Engineer: How does a small helical binder grip a mostly nonpolar patch, where small side chains leave backbone exposed between a few bulky ones and charges are sparse? The target is a 2'-5' RNA ligase family protein from Pseudonocardiaceae.

Target sequence: MSSDPGGPVDTLRSHWWWRPGWRYGRRCYTWLLTFARRPELHRLVSRYQGAMFALEGFDLVPLEWLHLPLQDVGFTDEVTPDQATRVADAVTPRLAEVGPLTLTFHELRLTSEALVLPARPLGALEPVRTAIREAVAEVLGADRVPAATEPVPQVSVAYANAPANAVFARAMLSGVDAPQVEVPVTAASLVVLGRDHHMYEWQNLASAPLRTSV

Starting 67-residue minibinder: DDDLSEEELRAALAVRRIARSNDEEFAEAVLSDPDSPESRARNAFLEVAANPPLFSQFKRYVRREER

Co-folded model of the target and the binder:
């Protein structure tokens, strides 16, 4: 990001443009980490979102909709419910062999479309993503496994919803003192995800637990 | 103290109005001078925002005024 022409992020653009394949009303089967019951992460996120209350041009992610994308499966009009079920069945035994795993969140990072919390340590989720990707490939075929959309595992805290100069977000967020938090990863969720109305929200379909003890 | 003072409310409203107006001079002062009046005002707002009882009071006030 810092190697882009023009240096650090200077300009924000709306996150809510329709990425290729997406349109209003379309839904995607996807694997996520979710954080509805993680009060320590909620406190960290709330501290940053409080600072952002002074800003315009951002849609804050509701705490119940905090998530970390792991692996798309496919749009619901291209992947049948039976295929989604078979993916979940294939993921479950693979993830049972992964872990235990704890992620650390701390530093807020500004991108051209969002404010995000990268998950640390880097690489910690690779075994999870690999296990899920292999299961999707087994069920759908390797040529049908969707490409990764976010190469760095991260939780979005807010999305830009309009063009803006990034300097105001930097000024309000610079040096905000927020404690580091640790979050155990106990399961990955298969969901039906929508992004209508400037918000990611989903219906849960399945949960695949990770190993919780060595 | 878990009650938002009149002074805290005025300061927080002022920072919010300035930040929402895209005032580059405010942003530059905050980024370049931690002892500026702008930085002190921003930090005062952040203290309100970091205190859940105070922030809840501030948000209720803002919601009322923006209707």
């Amino acid at each position: 990001m810092s190697s882009d022409p023009g240096g650090p992020v200077d300009t924000l653009r709306s996150h809510w443009w329709w990425r290729p394949g997406w349109r209003y009303g379309r839904r995607c089967y996807t694997w996520l980490l979710t954080f509805a019951r993680r009060p320590e992460l909620h406190r960290l996120v709330s501290r940053y979102q409080g600072a952002m209350f002074a800003l315009e041009g951002f849609d804050l992610v509701p705490l119940e909709w905090l998530h970390l994308p792991l692996q798309d499966v496919g749009f619901t009009d291209e992947v049948t419910p039976d295929q989604a079920t078979r993916v979940a069945d294939a993921v479950t035994p693979r993830l049972a062999e992964v872990g235990p795993l704890t992620l650390t969140f701390h530093e807020l990072r500004l991108t051209s479309e969002a404010l995000v919390l990268p998950a640390r340590p880097l690489g910690a989720l690779e075994p999870v993503r690999t296990a899920i990707r292999e299961a999707v490939a087994e069920v759908l075929g390797a040529d049908r496994v969707p490409a990764a959309t976010e190469p760095v595992p991260q939780v979005s805290v807010a999305y830009a919803n309009a063009p803006a100069n990034a300097v105001f977000a930097r000024a309000m967020l610079s040096g905000v003192d927020a404690p580091q938090v640790e979050v155990p990863v106990t399961a990955a969720s298969l969901v039906v995800l929508g992004r209508d109305h400037h918000m990611y929200e989903w219906q849960n379909l399945a949960s695949a637990p990770l190993r919780t003890s060595v | 103290d878990d009650d938002l003072s009149e002074e805290e409310l005025r300061a927080a409203l002022a920072v919010r109005r300035i930040a929402r107006s895209n005032d580059e001079e405010f942003a530059e002062a905050v980024l370049s001078d931690p002892d500026s009046p702008e930085s002190r005002a921003r930090n005062a707002f952040l203290e309100v925002a970091a205190n859940p009882p105070l922030f809840s009071q501030f948000k209720r006030y803002v919601r009322r005024e923006e209707r």

Analyst: It has to match shape while satisfying the polar groups it buries. Every structure and outcome here is computed, not measured.

Engineer: The first round puts phenylalanine in place of the binder's Arg20.

Analyst: That is expected to help, and it becomes the incumbent. The salt bridge to target Glu56 goes, but the ring still rests against that residue, and binder Arg16 gains a hydrogen bond to target Phe53's backbone. The bridge seems dispensable here.

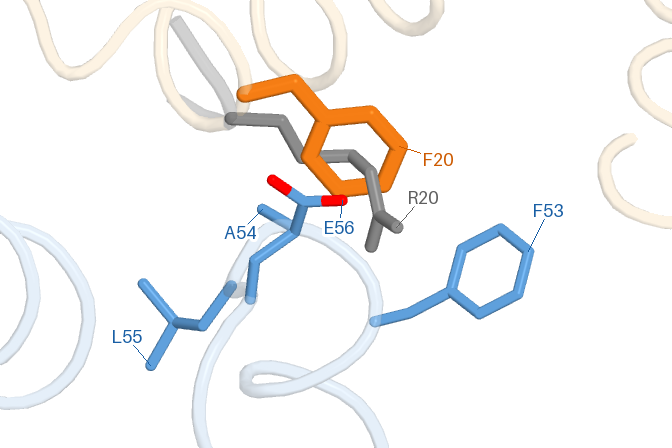
Phenylalanine in place of Arg20 near target Glu56, with the old side chain gray, the new orange and the target blue. Only one of the repeated predictions is pictured each time, with dashes for its possible hydrogen bonds; the text goes by what most predictions agree on, which may be fewer bonds.

Engineer: What about serine in place of Ile18, leucine in place of Phe26 and Phe45, and glutamine in place of Ala49?

Analyst: The set is predicted to be very harmful, leaving no reliable binding arrangement. The old residues cover target Phe168, Phe53, Ala54, Met172 and Gly50, so lost nonpolar surface is a plausible cause.

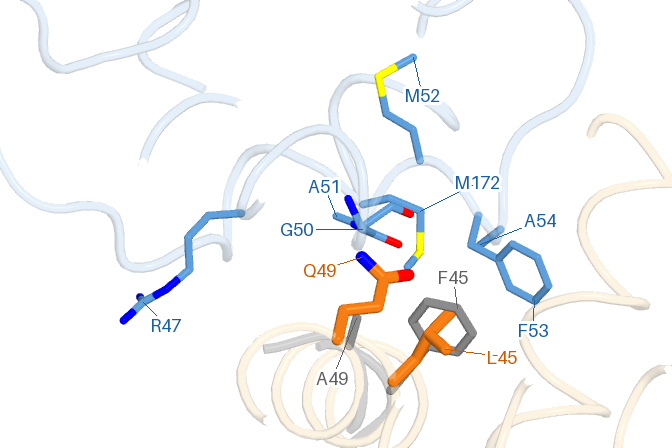
Leucine at 45 and glutamine at 49, overlaid on the earlier pose near target Gly50, Ala54 and Met172.

Engineer: And arginine in place of Phe20, valine in place of Glu24 and Ala49, and tyrosine in place of Phe45?

Analyst: This comes out ahead in the prediction, and all four carry forward. Tyr45 keeps a ring against target Ala54 and Met172 while adding hydrogen bonds to the backbone of Gly50 and Ala54. Arg20 regains its salt bridge and bonds to target Leu55's backbone. Val24 trades a hydrogen bond with target Asn165 for contact with Phe168, while Val49 stays over Gly50. The credit cannot be divided.

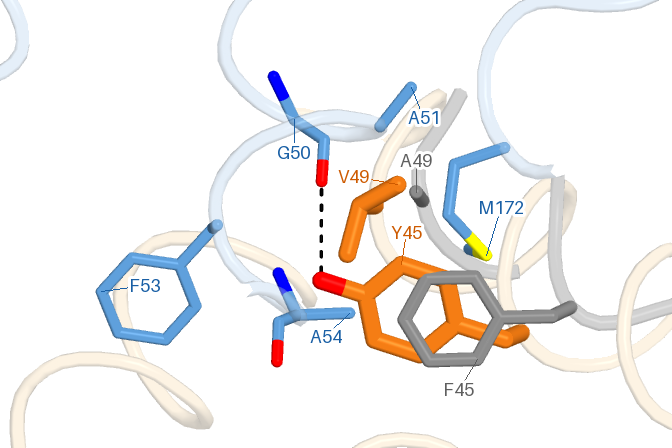
Tyrosine at 45 and valine at 49 beside target Gly50, Ala54 and Met172.

Engineer: Glycine in place of Ala19, asparagine in place of Arg20, methionine in place of Arg42, histidine in place of Phe55?

Analyst: Together they are expected to hurt. Methionine cannot reproduce Arg42's hydrogen bonds to the backbone of target Ala171, Met172 and Ser174. Asn20 loses the salt bridge, and Gly19 only grazes target Ala54. Any of these could matter.

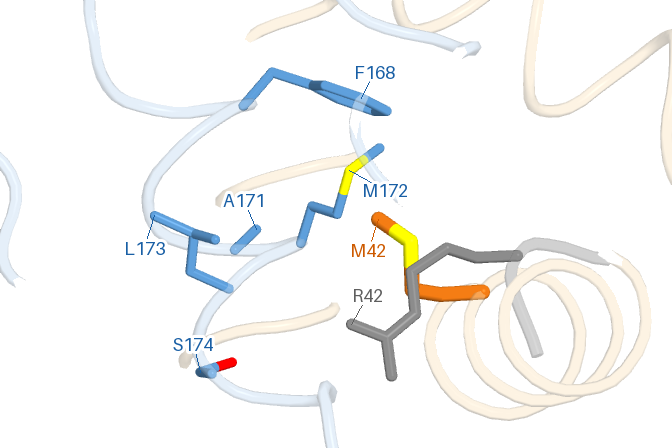
Methionine in place of Arg42 near target Phe168, Ala171 and Met172.

Engineer: How about tyrosine in place of Arg16?

Analyst: It comes out behind in the prediction. The ring still lies against target Phe53 and Ala54, but the hydrogen bond to Phe53's backbone disappears, as does binder Arg20's to target Leu55. Packing alone may not make up for them in this design.

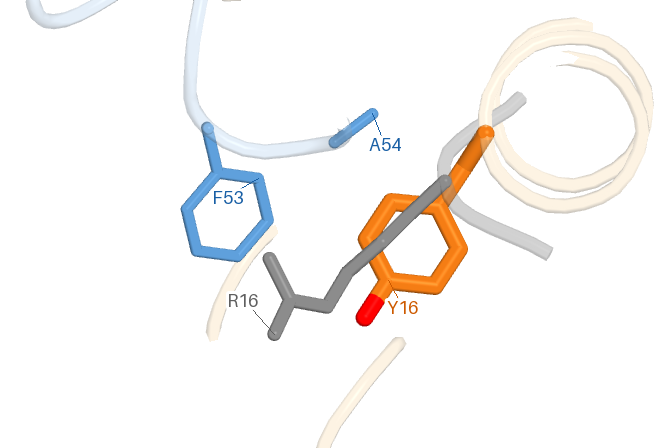
Tyrosine in place of Arg16 beside target Phe53 and Ala54.

Engineer: Tryptophan in place of Val15, glutamate in place of Arg16, alanine in place of Val24?

Analyst: They are expected to hurt badly. Trp15 adds contact with target Phe168, but Ala24 loses it. Glu16 leaves target Phe53, and a carboxylate cannot donate a hydrogen bond to a backbone carbonyl.

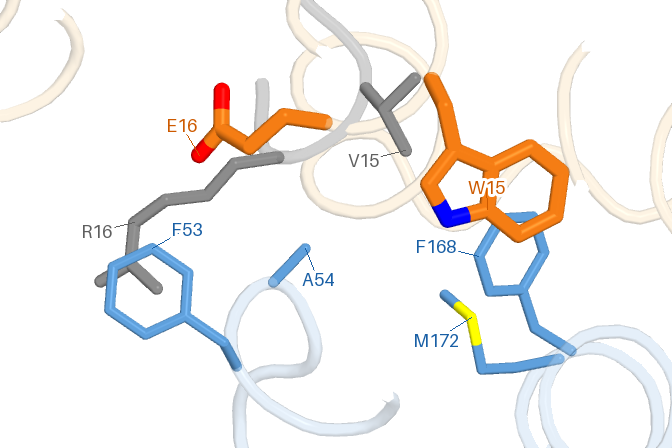
Tryptophan at 15 and glutamate at 16 near target Phe53, Ala54, Phe168 and Met172.

Engineer: And leucine in place of Glu28?

Analyst: The prediction is essentially level, so Glu28 stays. Leucine reaches target Val167, where glutamate has no lasting contact, but binder Arg20 slips off target Leu55. Gains and losses may cancel.

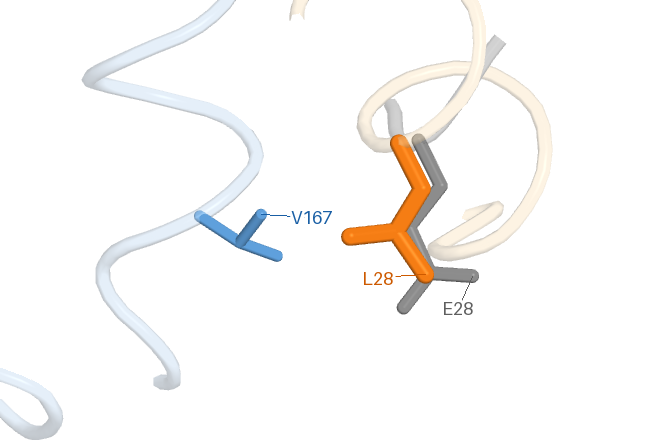
Leucine in place of Glu28 beside target Val167.

Engineer: What does lysine in place of Arg20 do?

Analyst: It is predicted to be harmful. Lysine keeps the salt bridge with target Glu56 but loses the packing and backbone hydrogen bond at Leu55. Since phenylalanine does well here earlier, a broad, flat group may matter more than charge.

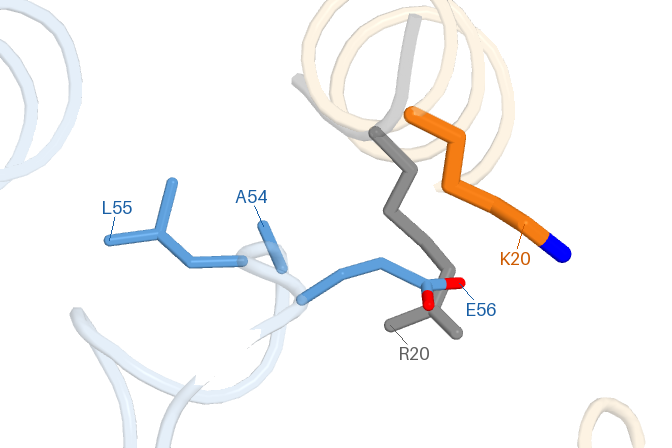
Lysine in place of Arg20 beside target Leu55 and Glu56.

Engineer: Isoleucine in place of Ala19 and Leu31, serine in place of Asn22, tryptophan in place of Arg42?

Analyst: That combination comes out far behind in the prediction. Of Arg42's backbone bonds, tryptophan retains only the one to target Ala171. Ile19 moves from target Ala54 to Phe168, which Ser22 now scarcely reaches, while Ile31 keeps leucine's contacts. Added bulk may disturb the fit.

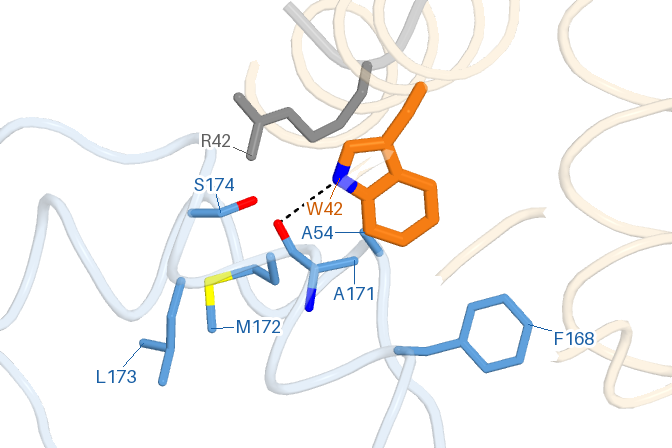
Tryptophan in place of Arg42 near target Phe168, Ala171 and Met172.

Engineer: Isoleucine in place of Arg20 and Leu31, leucine in place of Tyr45, proline in place of Leu46?

Analyst: These are predicted to be severely harmful, and no trustworthy complex emerges. The side chains that bond to target Gly50, Ala54 and Leu55 are gone, and proline could distort the binder's third helix where it meets target Ala51 and Val176.

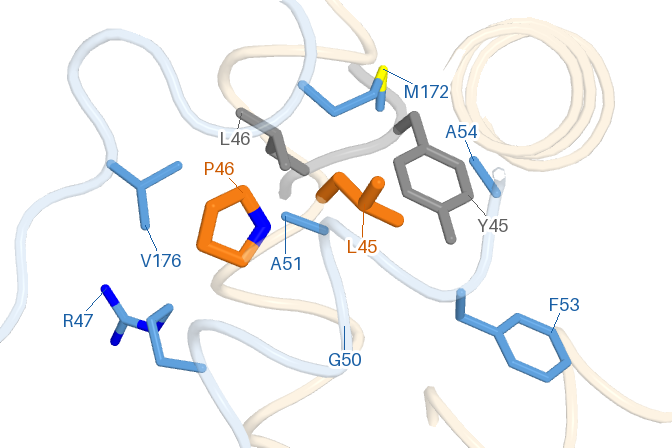
Leucine at 45 and proline at 46, overlaid on the earlier pose near target Ala51, Ala54 and Val176.

Engineer: Asparagine in place of Arg20, serine in place of Ala27, valine in place of Phe58?

Analyst: Expect these to hurt greatly, as the predicted placement becomes unreliable. The old residues meet target Leu55 and Glu56, Val167 and Phe168, and Phe53, respectively, so the mutations may loosen separate parts of the interface at once.

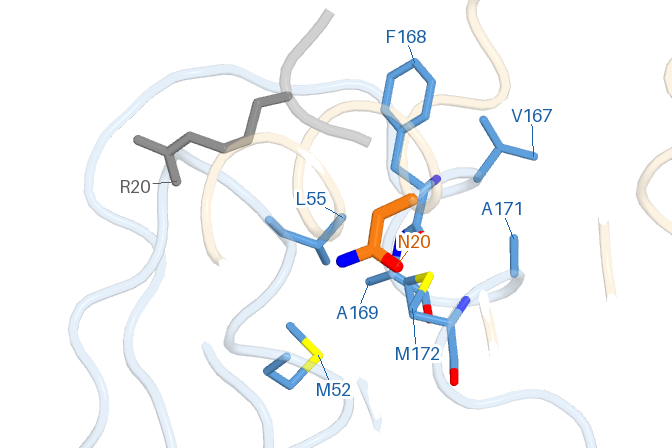
Asparagine in place of Arg20, overlaid on the earlier pose, with target Leu55, Phe168 and Met172.

Engineer: Arginine in place of Ile18, valine in place of Ala19, alanine in place of Glu47?

Analyst: The trio is predicted to be helpful and becomes the incumbent. Where alanine touches only target Ala54, Val19 also reaches Leu55, Phe168 and Met172, spanning both sides of the site. Binder positions 18 and 47 make no consistent contact before or after, so valine is the likeliest contributor, though it is never tested alone.

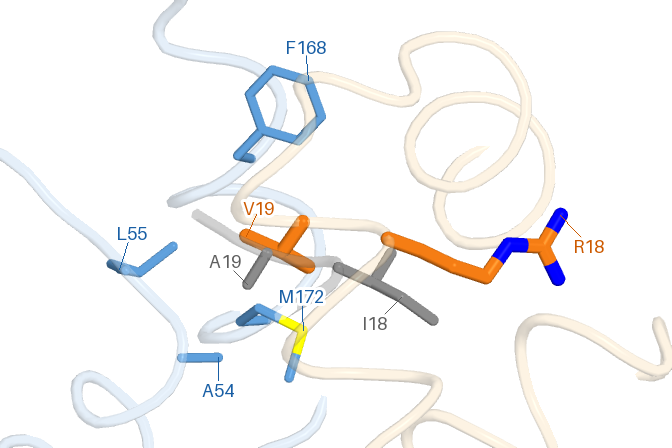
Valine at 19 and arginine at 18, with target Ala54, Leu55, Phe168 and Met172.

Engineer: Serine in place of Val15, methionine in place of Arg20, proline in place of Phe55?

Analyst: This is expected to hurt a great deal. All three positions lose their hold: 15 on target Met172, 20 on Leu55 and Glu56, and 55 on Gly50 and Phe53. Proline may also strain the binder's fourth helix.

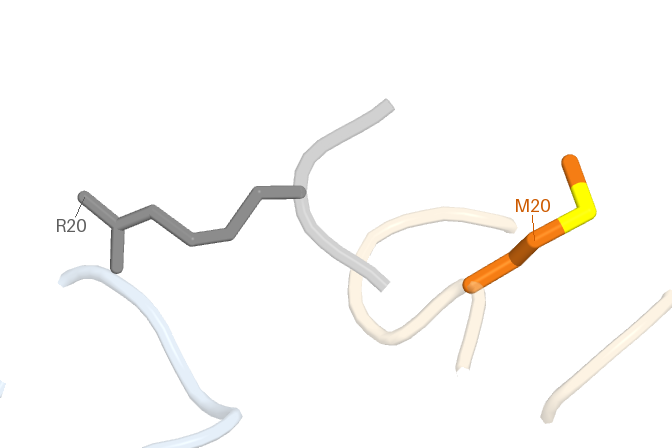
Methionine in place of Arg20, with the old binder overlaid on the new pose and no target residue near enough to draw.

Engineer: And alanine in place of Val62?

Analyst: It is predicted to be harmless but no gain, so Val62 stays. Contact with target Phe53 fades, perhaps tolerably because binder Phe55, Phe58 and Lys59 still surround that ring.

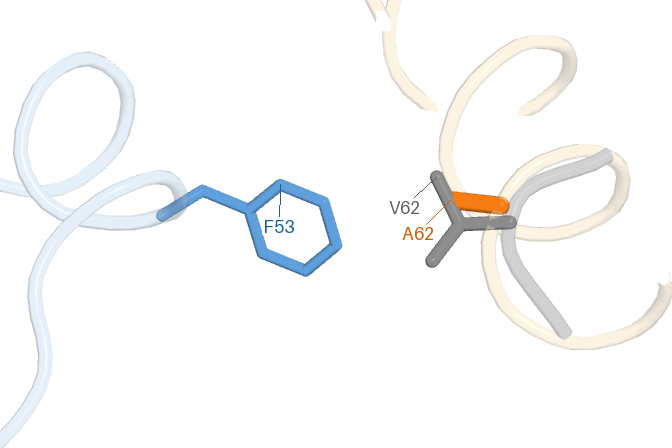
Alanine in place of Val62 beside target Phe53.

Engineer: Tyrosine in place of Arg16, glycine in place of Asn22, glutamine in place of Glu28, leucine in place of Val49?

Analyst: They come out about even in the prediction, and none is kept. Tyr16 again lacks the bond to target Phe53, Gly22 hardly meets Phe168, Gln28 still just brushes Val167, and Leu49 shifts from Gly50 to Ala51. The contacts do not explain why tyrosine is tolerated this time.

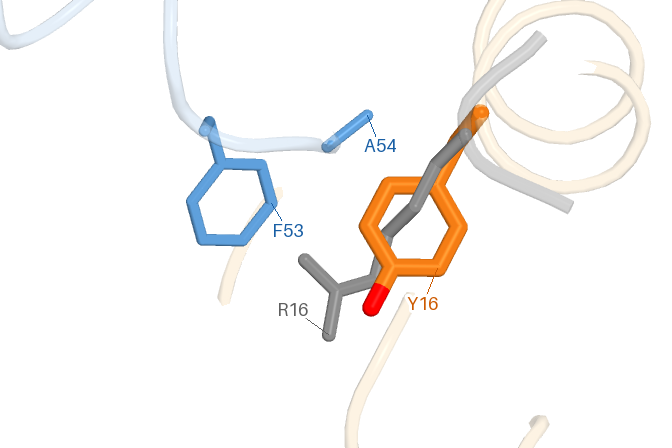
Tyrosine in place of Arg16 against target Phe53 and Ala54.

Engineer: What about tryptophan in place of Glu28?

Analyst: It is expected to make little difference, and the incumbent stands. Like leucine, it settles against target Val167 without benefit, suggesting that this contact is peripheral.

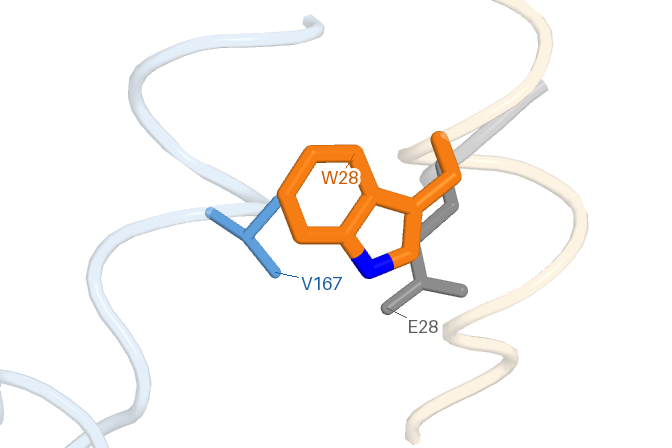
Tryptophan in place of Glu28 beside target Val167.

Engineer: Tryptophan in place of Arg20, asparagine in place of Asp23, valine in place of Tyr45, leucine in place of Phe55?

Analyst: The variant falls far behind in the prediction. Trp20 touches target Glu56 without arginine's polar bonds. Val45 loses target Met172 and the hydrogen bond to Ala54, and binder Leu55 no longer covers target Gly50. Asn23 remains marginal. The shrunken aromatic positions are plausible causes.

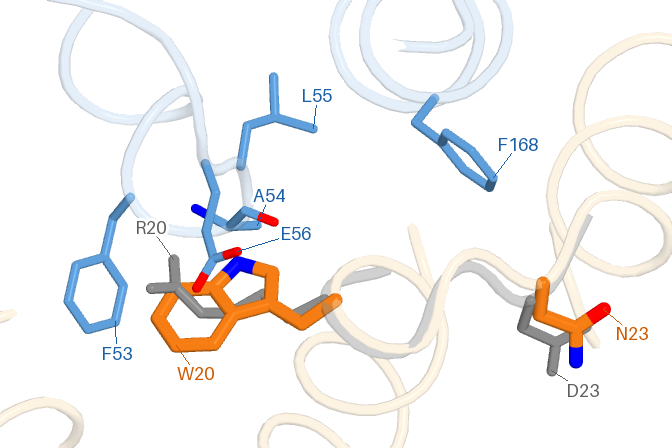
Tryptophan at 20 and asparagine at 23, with target Leu55, Glu56 and Phe168.

Engineer: Which design is best overall?

Analyst: The one from round twelve, which comes out far ahead of the start in the prediction, with a confidently modelled interface. It differs by Arg18, Val19, Val24, Tyr45, Ala47 and Val49.

Final sequence: DDDLSEEELRAALAVRRRVRSNDVEFAEAVLSDPDSPESRARNAYLAVVANPPLFSQFKRYVRREER

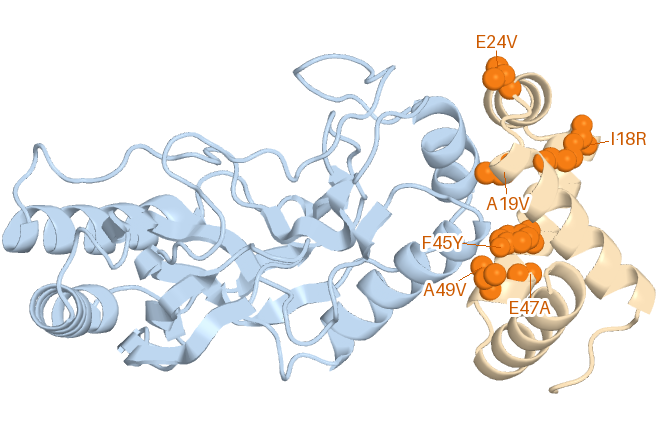
The final complex, target pale blue and binder pale orange, with side chains that differ from the start as orange spheres.

Engineer: So what does this target want from a binder?

Analyst: The predictions favor nonpolar coverage with hydrogen bonds to exposed backbone. That means valine at binder position 19 among target Ala54, Leu55, Phe168 and Met172, tyrosine at 45 bonding to target Ala54, and aromatics at 55 and 58 against target Phe53. Compact nonpolar side chains suit 15, 24 and 27, with leucine at 46. Arginine is favored at 42 for target Ala171 and Ser174, at 20 for Leu55 and Glu56, and less firmly at 16 for Phe53. Much of this rests on grouped mutations.

They disfavor lysine at 20 and sets that shrink the aromatics, replace Arg42 or put proline in a helix. Extra bulk at 28 brings no predicted gain, and 62 tolerates a smaller side chain.